Client: The target is a discoidin domain-containing protein from Archaea.

Target sequence: MNKNYLFMAALLLVLSSCTFAGNGGGPELPEEMHLWAVSAEASDSYGGAFGGNRDDQSAFAATGESDVAECGDNPRAWVISQEDDGLHWIELTYDKFVYVSGIKVAESFSPGAVVKIELKNGSDYFTMWEGKYTTKTCPYVLERKYSAMEGNITLNMTPFNTDTVRITLDTDVPGWNEIDVVQLSGYAQKWYLFNSTLVIEE

Starting minibinder: MDEVDRLADEFERIFYALLAEDDDDDDDRIYRAFLRAQVALGKQMAGYTKAERRDIYRYIARRLGLDDELDERYARSHRR

The two are predicted to dock like this:
């Protein structure tokens, strides 16, 4: 189910390039939003709080758009205060609530440490992904997309909206595990296609 | 009617409310309240760039007299 968005996008591109005569079921799809965090908090950070003179490598460093282009130790990425310290988390807050279609975690140093991606749902956390991966690439972008089936209907977004993402690292992955940014993607409204007809819920 | 000073006033209210709720009197008490106030204010900061948000929080810390406390916390966490 990881390719549903790409399949739908390819289908829409075909429909979008044709006249609408003879294709009564090809409406324009809702636009996917791509958001960067406006604030963050972490279980630990090498840097201090926002304010004062030091925000290098703090949770704040993972907010905003990407500003670390190359692999390596960088003051503009979040990292914990010591190497190899077990499980740690960063929690990012965004300026809009979205029904989540995807998450991209940009790992800028010693990638391979992300083990869980959670979405806040009220007072609970929904686990969007949990696992392990290996990579020889640095920087590395870990991408996870949401897809589910409800009967014969594919849903490409979560059934709840959220503005908060929690990323858990296993910092026992050797080296300094650094996070540049976390992009949240999703929709303002739930939608699906039923027999090529766009249905927008609520 | 300085927008930054309005944000600083709101931050201050949140910060002291968070301090009042926190019963732990440890080395990180000020740090926790400051960080959590940043999270609570975050959406009001969405119209600013990252660099602007950084400068506003630095101004707020200075206005509240917290620079020394936050710098000391940073120094304790710094290992490189």
């Amino acid at each position: 189910m990881n390719k549903n968005y790409l399949f739908m996008a390819a289908l829409l591109l075909v429909l979008s390039s044709c006249t609408f005569a003879g294709n009564g079921g090809g409406p324009e799809l809702p636009e996917e939003m791509h958001l960067w965090a406006v604030s963050a908090e972490a279980s630990d950070s090498y840097g201090g709080a926002f304010g004062g003179n030091r925000d290098d490598q703090s949770a704040f460093a993972a907010t905003g758009e990407s500003d670390v282009a190359e692999c390596g130790d960088n003051p503009r990425a979040w990292v914990i205060s010591q190497e190899d310290d077990g499980l740690h988390w960063i929690e990012l807050t965004y300026d809009k609530f979205v029904y989540v279609s995807g998450i991209k975690v940009a790992e800028s140093f010693s990638p391979g440490a992300v083990v869980k991606i959670e979405l806040k749902n009220g007072s609970d956390y929904f686990t969007m992904w949990e696992g392990k991966y290996t990579t020889k690439t640095c920087p590395y972008v870990l991408e996870r997309k949401y897809s589910a089936m409800e009967g014969n209907i594919t849903l490409n977004m979560t059934p709840f909206n959220t503005d908060t993402v929690r990323i858990t690292l296993d910092t026992d992955v050797p080296g300094w595990n650094e996070i540049d940014v976390v992009q949240l993607s999703g929709y303002a409204q739930k939608w699906y296609l039923f027999n090529s007809t766009l249905v927008i819920e609520e | 009617m300085d927008e930054v000073d309005r944000l600083a006033d709101e931050f201050e209210r949140i910060f002291y409310a968070l301090l009042a709720e926190d019963d732990d009197d440890d080395d990180d008490r000020i740090y926790r309240a400051f960080l959590r106030a940043q999270v609570a204010l975050g959406k009001q900061m969405a119209g600013y760039t990252k660099a602007e948000r950084r400068d506003i929080y630095r101004y707020i810390a200075r206005r509240l007299g917290l620079d020394d406390e936050l710098d000391e916390r940073y120094a304790r966490s710094h290992r490189r």

Consultant: All structures and binding changes here are computed predictions, not experimental observations.

Client: In the binder's third helix, Arg58 lies against the target's Gly51 and forms a salt bridge with its Asp55. Is the p.Arg58Glu mutant predicted to bind better?

Consultant: No, it is predicted to be comparable. Glu58 only grazes the target's loop around Phe50, so the lost bridge seems dispensable. The starting design remains the running best.

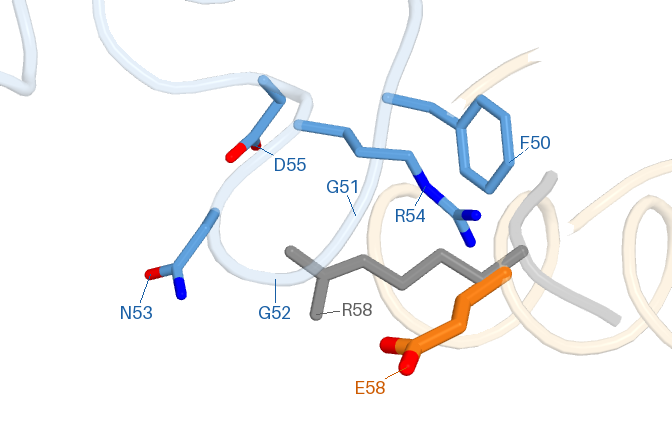
The p.Arg58Glu change near target Phe50, Gly51 and Asp55, with the old side chain gray, the new one orange and target residues blue. These views use one predicted model apiece and draw its polar contacts as dashes; only those that persist from model to model count as bonds in the text.

Client: Consider p.Leu35Met with p.Tyr74Asp. Leu35, in the second helix, has no steady contact; Tyr74, in the fourth, rests on target Gly47 and Arg54. What happens to binding?

Consultant: The pair raises predicted binding and becomes the running best. Met35 brushes target Ala40, Phe50 and Ala59, while Asp74 hydrogen-bonds to the Gly48 backbone and still touches Arg54. Binder Arg36 also gains a salt bridge with target Glu41. The added polar contacts may help, but neither change can be credited alone.

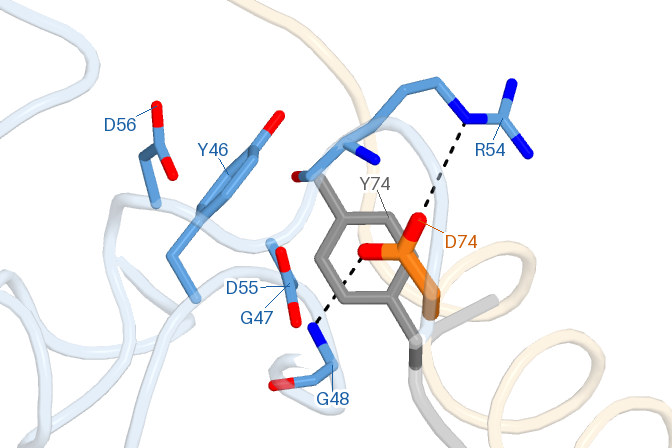
The p.Tyr74Asp change near target Gly47, Gly48 and Arg54.

Client: After p.Met35Glu replaces that lightly touching methionine, how well does the binder bind?

Consultant: Better, by prediction, so Glu35 is carried forward. It hydrogen-bonds to the target's Ala42 backbone and lies against Glu41, while binder Val39 settles onto Ala40 and Glu41. These gains apparently outweigh having two negative charges close together.

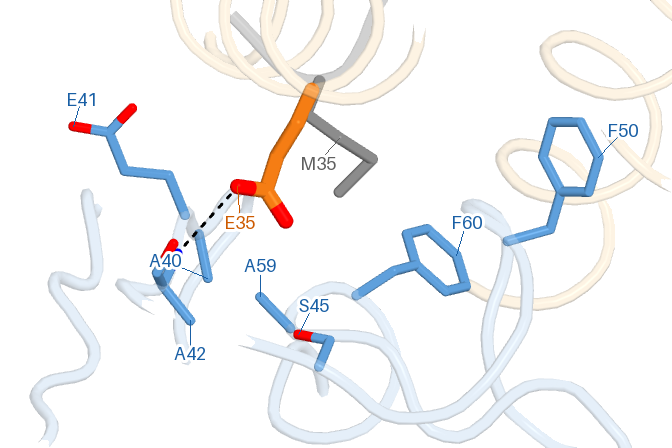
The p.Met35Glu change near target Ala40, Glu41 and Ala42.

Client: I'm thinking about p.Arg58Glu with p.His78Arg. Arg58 now touches target Phe50, and His78, in the binder's tail, makes a backbone hydrogen bond to Tyr46. Worth it?

Consultant: Not for binding; no change is expected. Glu58 pairs with target Arg54 and Arg78 leans on Tyr46, but binder Arg79 loses its backbone bond to that tyrosine. Gains and losses may cancel, and neither change is kept.

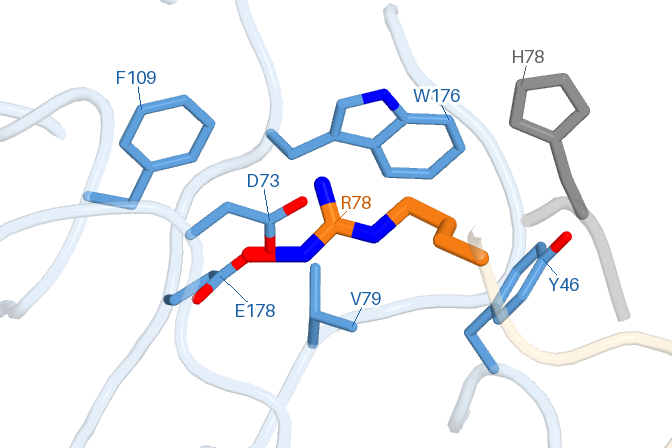
The p.His78Arg change near target Tyr46 and Trp176, with the old binder laid onto the new pose.

Client: Lys50, in the third helix, contacts target Phe60, hydrogen-bonds to the Ala61 and Thr63 backbones and bridges to Asp67. Tell me whether p.Lys50Pro raises, lowers or preserves binding.

Consultant: It lowers predicted binding sharply and is dropped. No reliable bound arrangement emerges. Proline has neither lysine's reach nor its charged amine, so it probably forfeits an anchor.

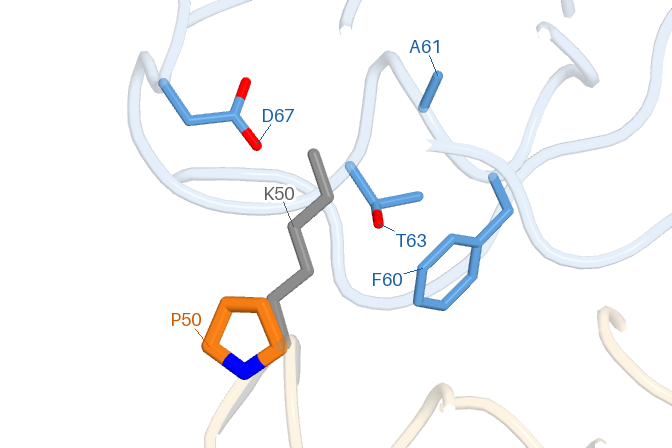
The p.Lys50Pro change laid onto the earlier pose, near target Phe60, Ala61, Thr63 and Asp67.

Client: Ser77, in the tail, touches target Tyr46 and hydrogen-bonds to the Gly47 backbone. Is p.Ser77Leu predicted to be an improvement?

Consultant: No, the prediction is about the same, so serine stays. Leucine keeps the Tyr46 contact without the hydrogen bond, suggesting that bond is not essential.

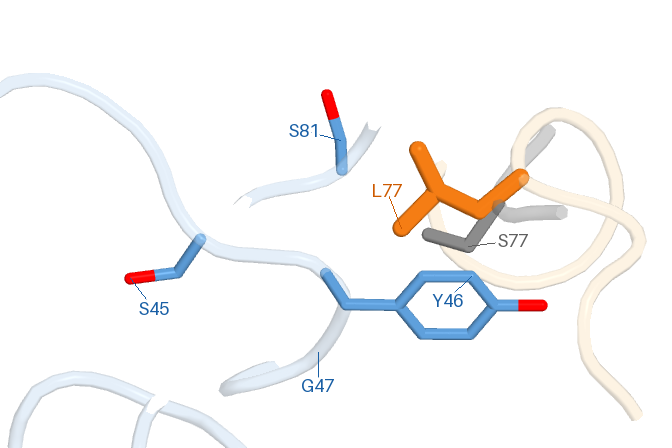
The p.Ser77Leu change near target Tyr46 and Gly47.

Client: Consider p.Asp74Tyr with p.Ser77Ala. The old residues hydrogen-bond to the target backbone at Gly48 and Gly47, respectively. Does binding rise, fall or hold?

Consultant: It is predicted to hold, and the running best stands. Tyr74 spreads over target Tyr46, Gly47 and Gly48, while Ala77 just reaches Ser81. Glycines leave the backbone exposed to a flat ring, and that packing may offset the lost bonds.

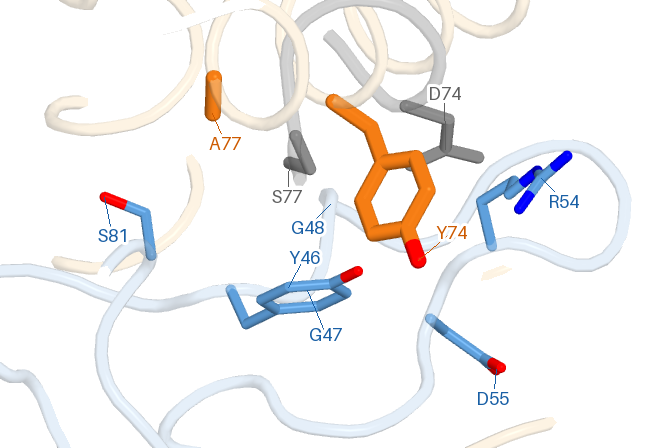
The p.Asp74Tyr and p.Ser77Ala changes near target Tyr46, Gly47, Gly48 and Ser81.

Client: Glu35 contacts target Glu41 and Ala42. Lys43, also in the second helix, touches Asp95 and forms a salt bridge with Asp163. How is binding after p.Glu35Leu with p.Lys43His?

Consultant: Probably far weaker, so both are discarded. Leu35 turns to target Phe50, and binder Val39 leaves Ala40 and Glu41. His43 touches Phe97 and hydrogen-bonds to Asp163, but a mostly neutral histidine is a poor substitute in a salt bridge. Either change could be responsible.

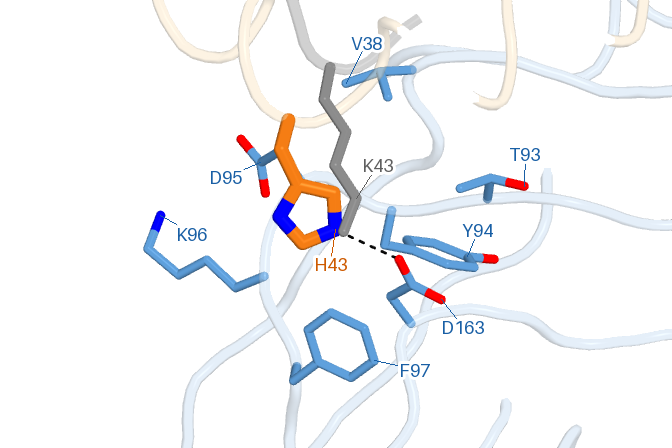
The p.Lys43His change near target Asp95, Phe97 and Asp163.

Client: What about p.Lys43His with p.Arg53Met? Lys43 has its bridge to Asp163, and Arg53, in the third helix, lies on target Phe60 and hydrogen-bonds to Thr63. Worth it?

Consultant: Probably not; predicted binding falls steeply, with no dependable pose, so neither is kept. Removing two positive charges facing an acidic target is a plausible cause, though their shares cannot be separated.

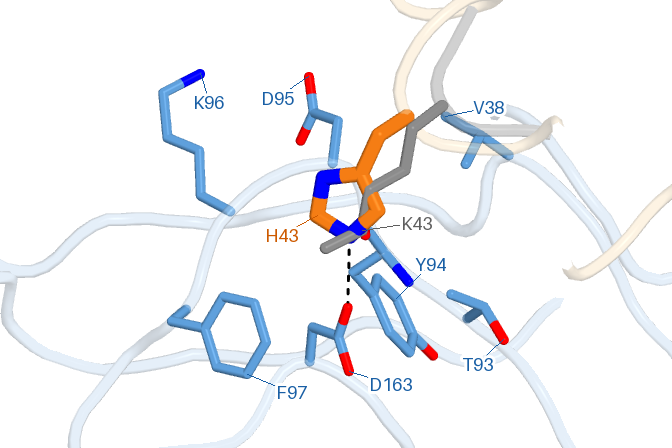
The p.Lys43His change near target Tyr94, Asp95 and Asp163.

Client: Tell me what p.Tyr31His with p.Arg53Ser does to binding. Tyr31, in the second helix, covers target Gly48 and Ala49, and Arg53 meets Phe60 and Thr63.

Consultant: The pair lowers predicted binding and is set aside. His31 retains only Ala49, and Ser53 touches Phe60 without bonding to Thr63. Serine's shortness and lack of charge may matter, but this mutant does not isolate them.

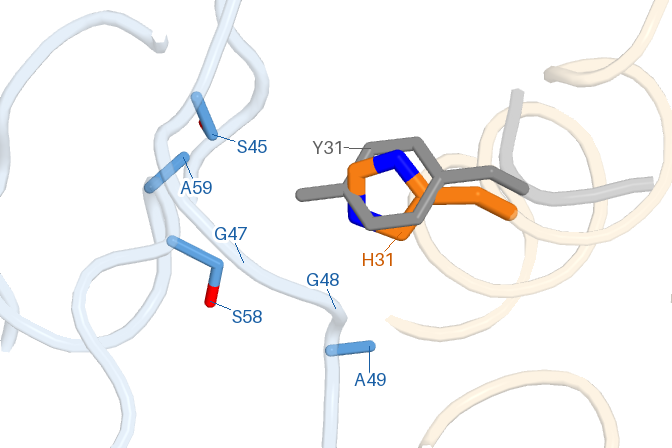
The p.Tyr31His change near target Gly48 and Ala49.

Client: Is p.Arg53Gln with p.Tyr57Asp predicted to bind better? Tyr57 sits one turn beyond Arg53, sharing target Phe60 with it and also contacting Phe50.

Consultant: No, it is predicted to be much worse, without a trustworthy pose, and is dropped. Aspartate puts a charge where a ring met two phenylalanines, and glutamine removes a positive charge. Both could hurt.

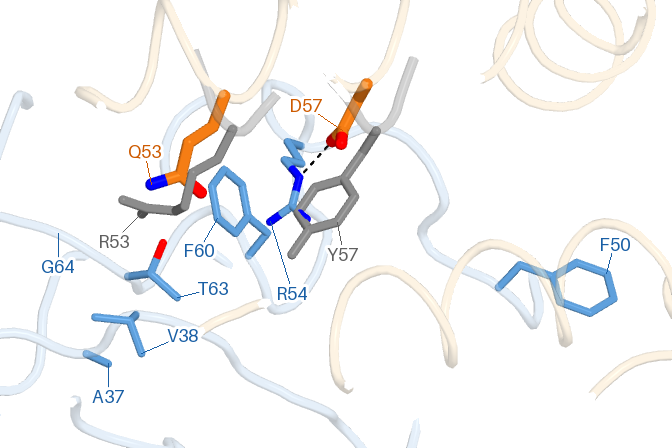
The p.Arg53Gln and p.Tyr57Asp changes near target Phe50, Phe60 and Thr63.

Client: Consider p.Arg58Asn with p.Asp74Tyr, where Arg58 touches target Phe50 and Asp74 bonds to Gly48. What is the effect on binding?

Consultant: Predicted binding is preserved, and the running best is unchanged. Asn58 keeps Phe50 and hydrogen-bonds to the Gly51 backbone, while Tyr74 rests on target Asn53 and Arg54. This looks like an even exchange of contacts.

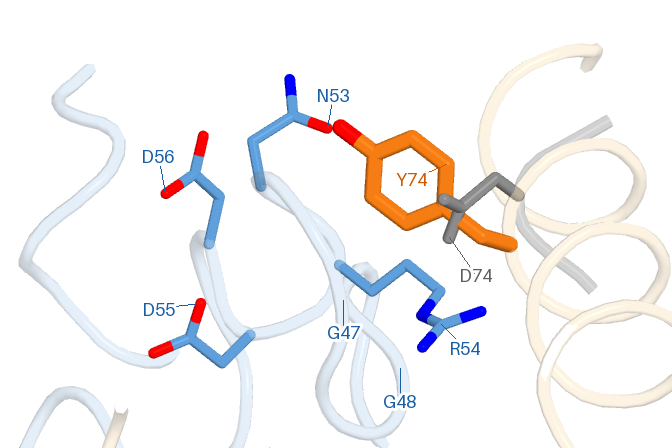
The p.Asp74Tyr change near target Gly48, Asn53 and Arg54.

Client: After p.Arg53Lys alone, at the residue contacting Phe60 and Thr63, how well does it bind?

Consultant: Probably about as well as before, so arginine stays. Lys53 still lies on target Phe60 but hydrogen-bonds to the Val38 backbone instead. A long, positive side chain may matter more here than the particular partner.

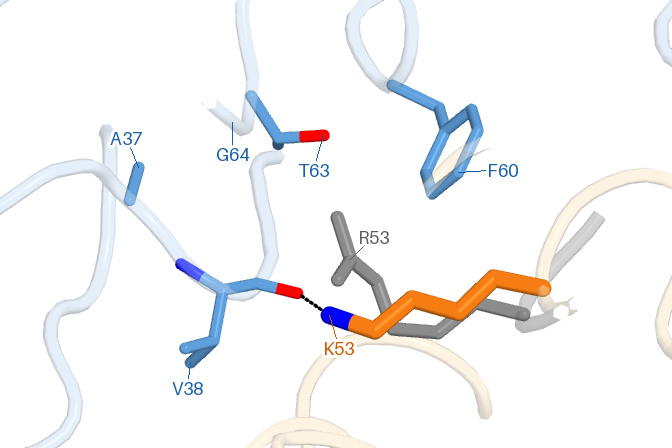
The p.Arg53Lys change near target Val38, Phe60 and Thr63.

Client: I'm weighing p.Tyr31Asp, replacing the ring on target Gly48 and Ala49. Worth it?

Consultant: Not for binding, which is expected to stay level, so it is not adopted. Asp31 touches both residues plus Phe50. The ring seems optional, which hints that Ser53 was the greater problem in the mutant with His31.

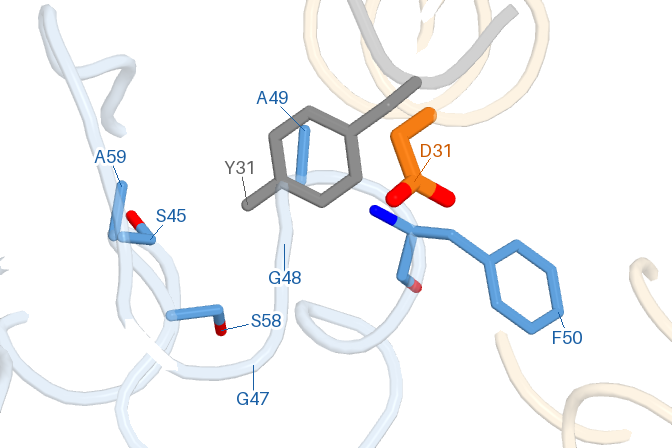
The p.Tyr31Asp change near target Gly48, Ala49 and Phe50.

Client: Tell me whether p.Arg58Glu with p.Asp74Tyr raises, lowers or preserves binding. Again, the old residues contact target Phe50 and Gly48, respectively.

Consultant: It raises predicted binding, giving a new running best. Glu58 lies against target Phe50 and Gly51, and Tyr74 spans Tyr46, Gly47, Arg54 and Asp55. The broader packing may help. Each change appeared earlier in mutants with no predicted gain, so the benefit seems to depend on the combination.

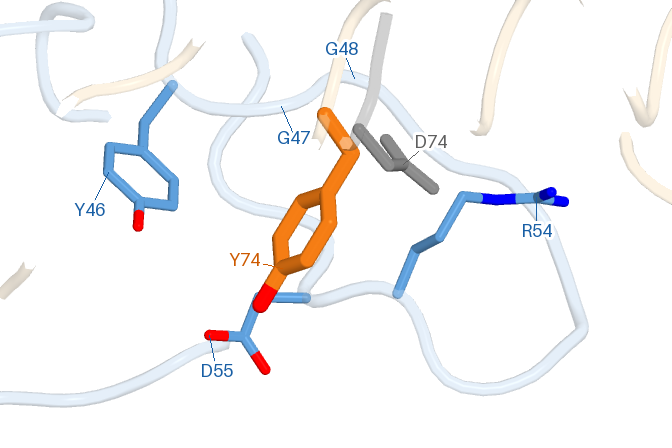
The p.Asp74Tyr change near target Tyr46, Gly47, Arg54 and Asp55.

Client: Is p.Tyr31Thr with p.Arg79Leu predicted to bind better? Tyr31 now touches target Gly48, and Arg79, in the tail, skims Tyr46 and Trp176.

Consultant: No, it is predicted to be worse and is not kept. Thr31 reaches Gly48 and Ala49, but Leu79 makes no lasting contact, and binder Gln38, Tyr57 and Glu58 all lose their packing on target Phe50. That loss may explain the decline, though which change causes it is unclear.

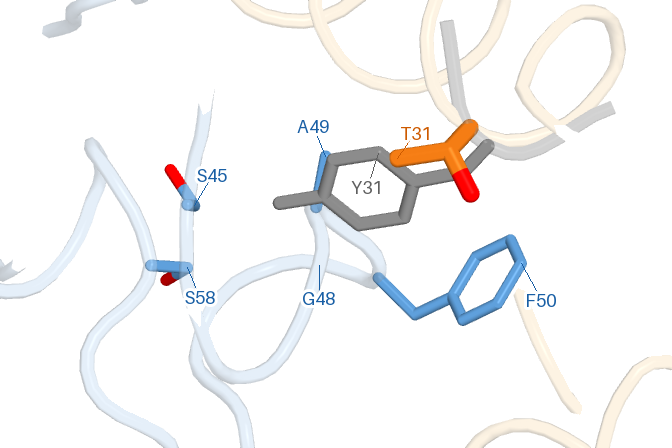
The p.Tyr31Thr change near target Gly48, Ala49 and Phe50.

Client: Which design is best overall?

Consultant: The one carrying p.Leu35Glu and p.Arg58Glu, with position 74 back to its original tyrosine. It is predicted to bind far better than the start, with a confidently modelled interface.

Final sequence: MDEVDRLADEFERIFYALLAEDDDDDDDRIYRAFERAQVALGKQMAGYTKAERRDIYEYIARRLGLDDELDERYARSHRR

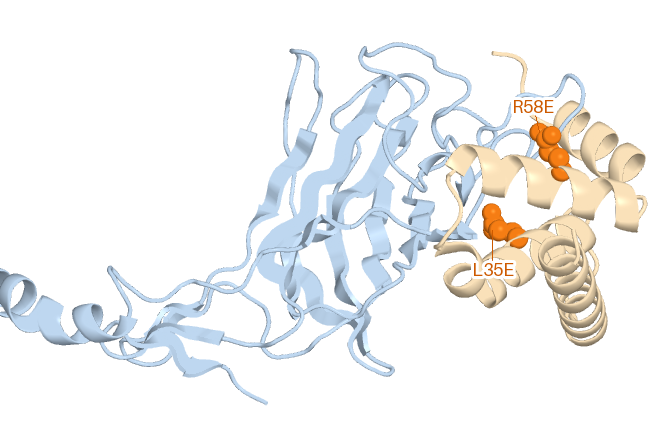
The final complex, with the target pale blue, the binder pale orange and side chains that differ from the start as orange spheres.

Client: What does this target want from a binder?

Consultant: The predictions favor lysine at binder position 50, reaching target Asp67 and the nearby backbone, and arginine or lysine at 53, lying on Phe60. Lys43 opposite Asp163 and aromatic Tyr57 against Phe50 and Phe60 also look worth keeping, though they were only changed alongside other residues.

They favor glutamate at 35, bonding to the target's Ala42 backbone, and Glu58 together with Tyr74 along the loop from Tyr46 to Asp55. Positions 31 and 77 appear more tolerant.

They disfavor proline at 50 and combinations that strip positive charge from 43 or 53 or loosen the packing around target Phe50. Charge alone is an unreliable guide, since both retained substitutions add acidic residues against an acidic target.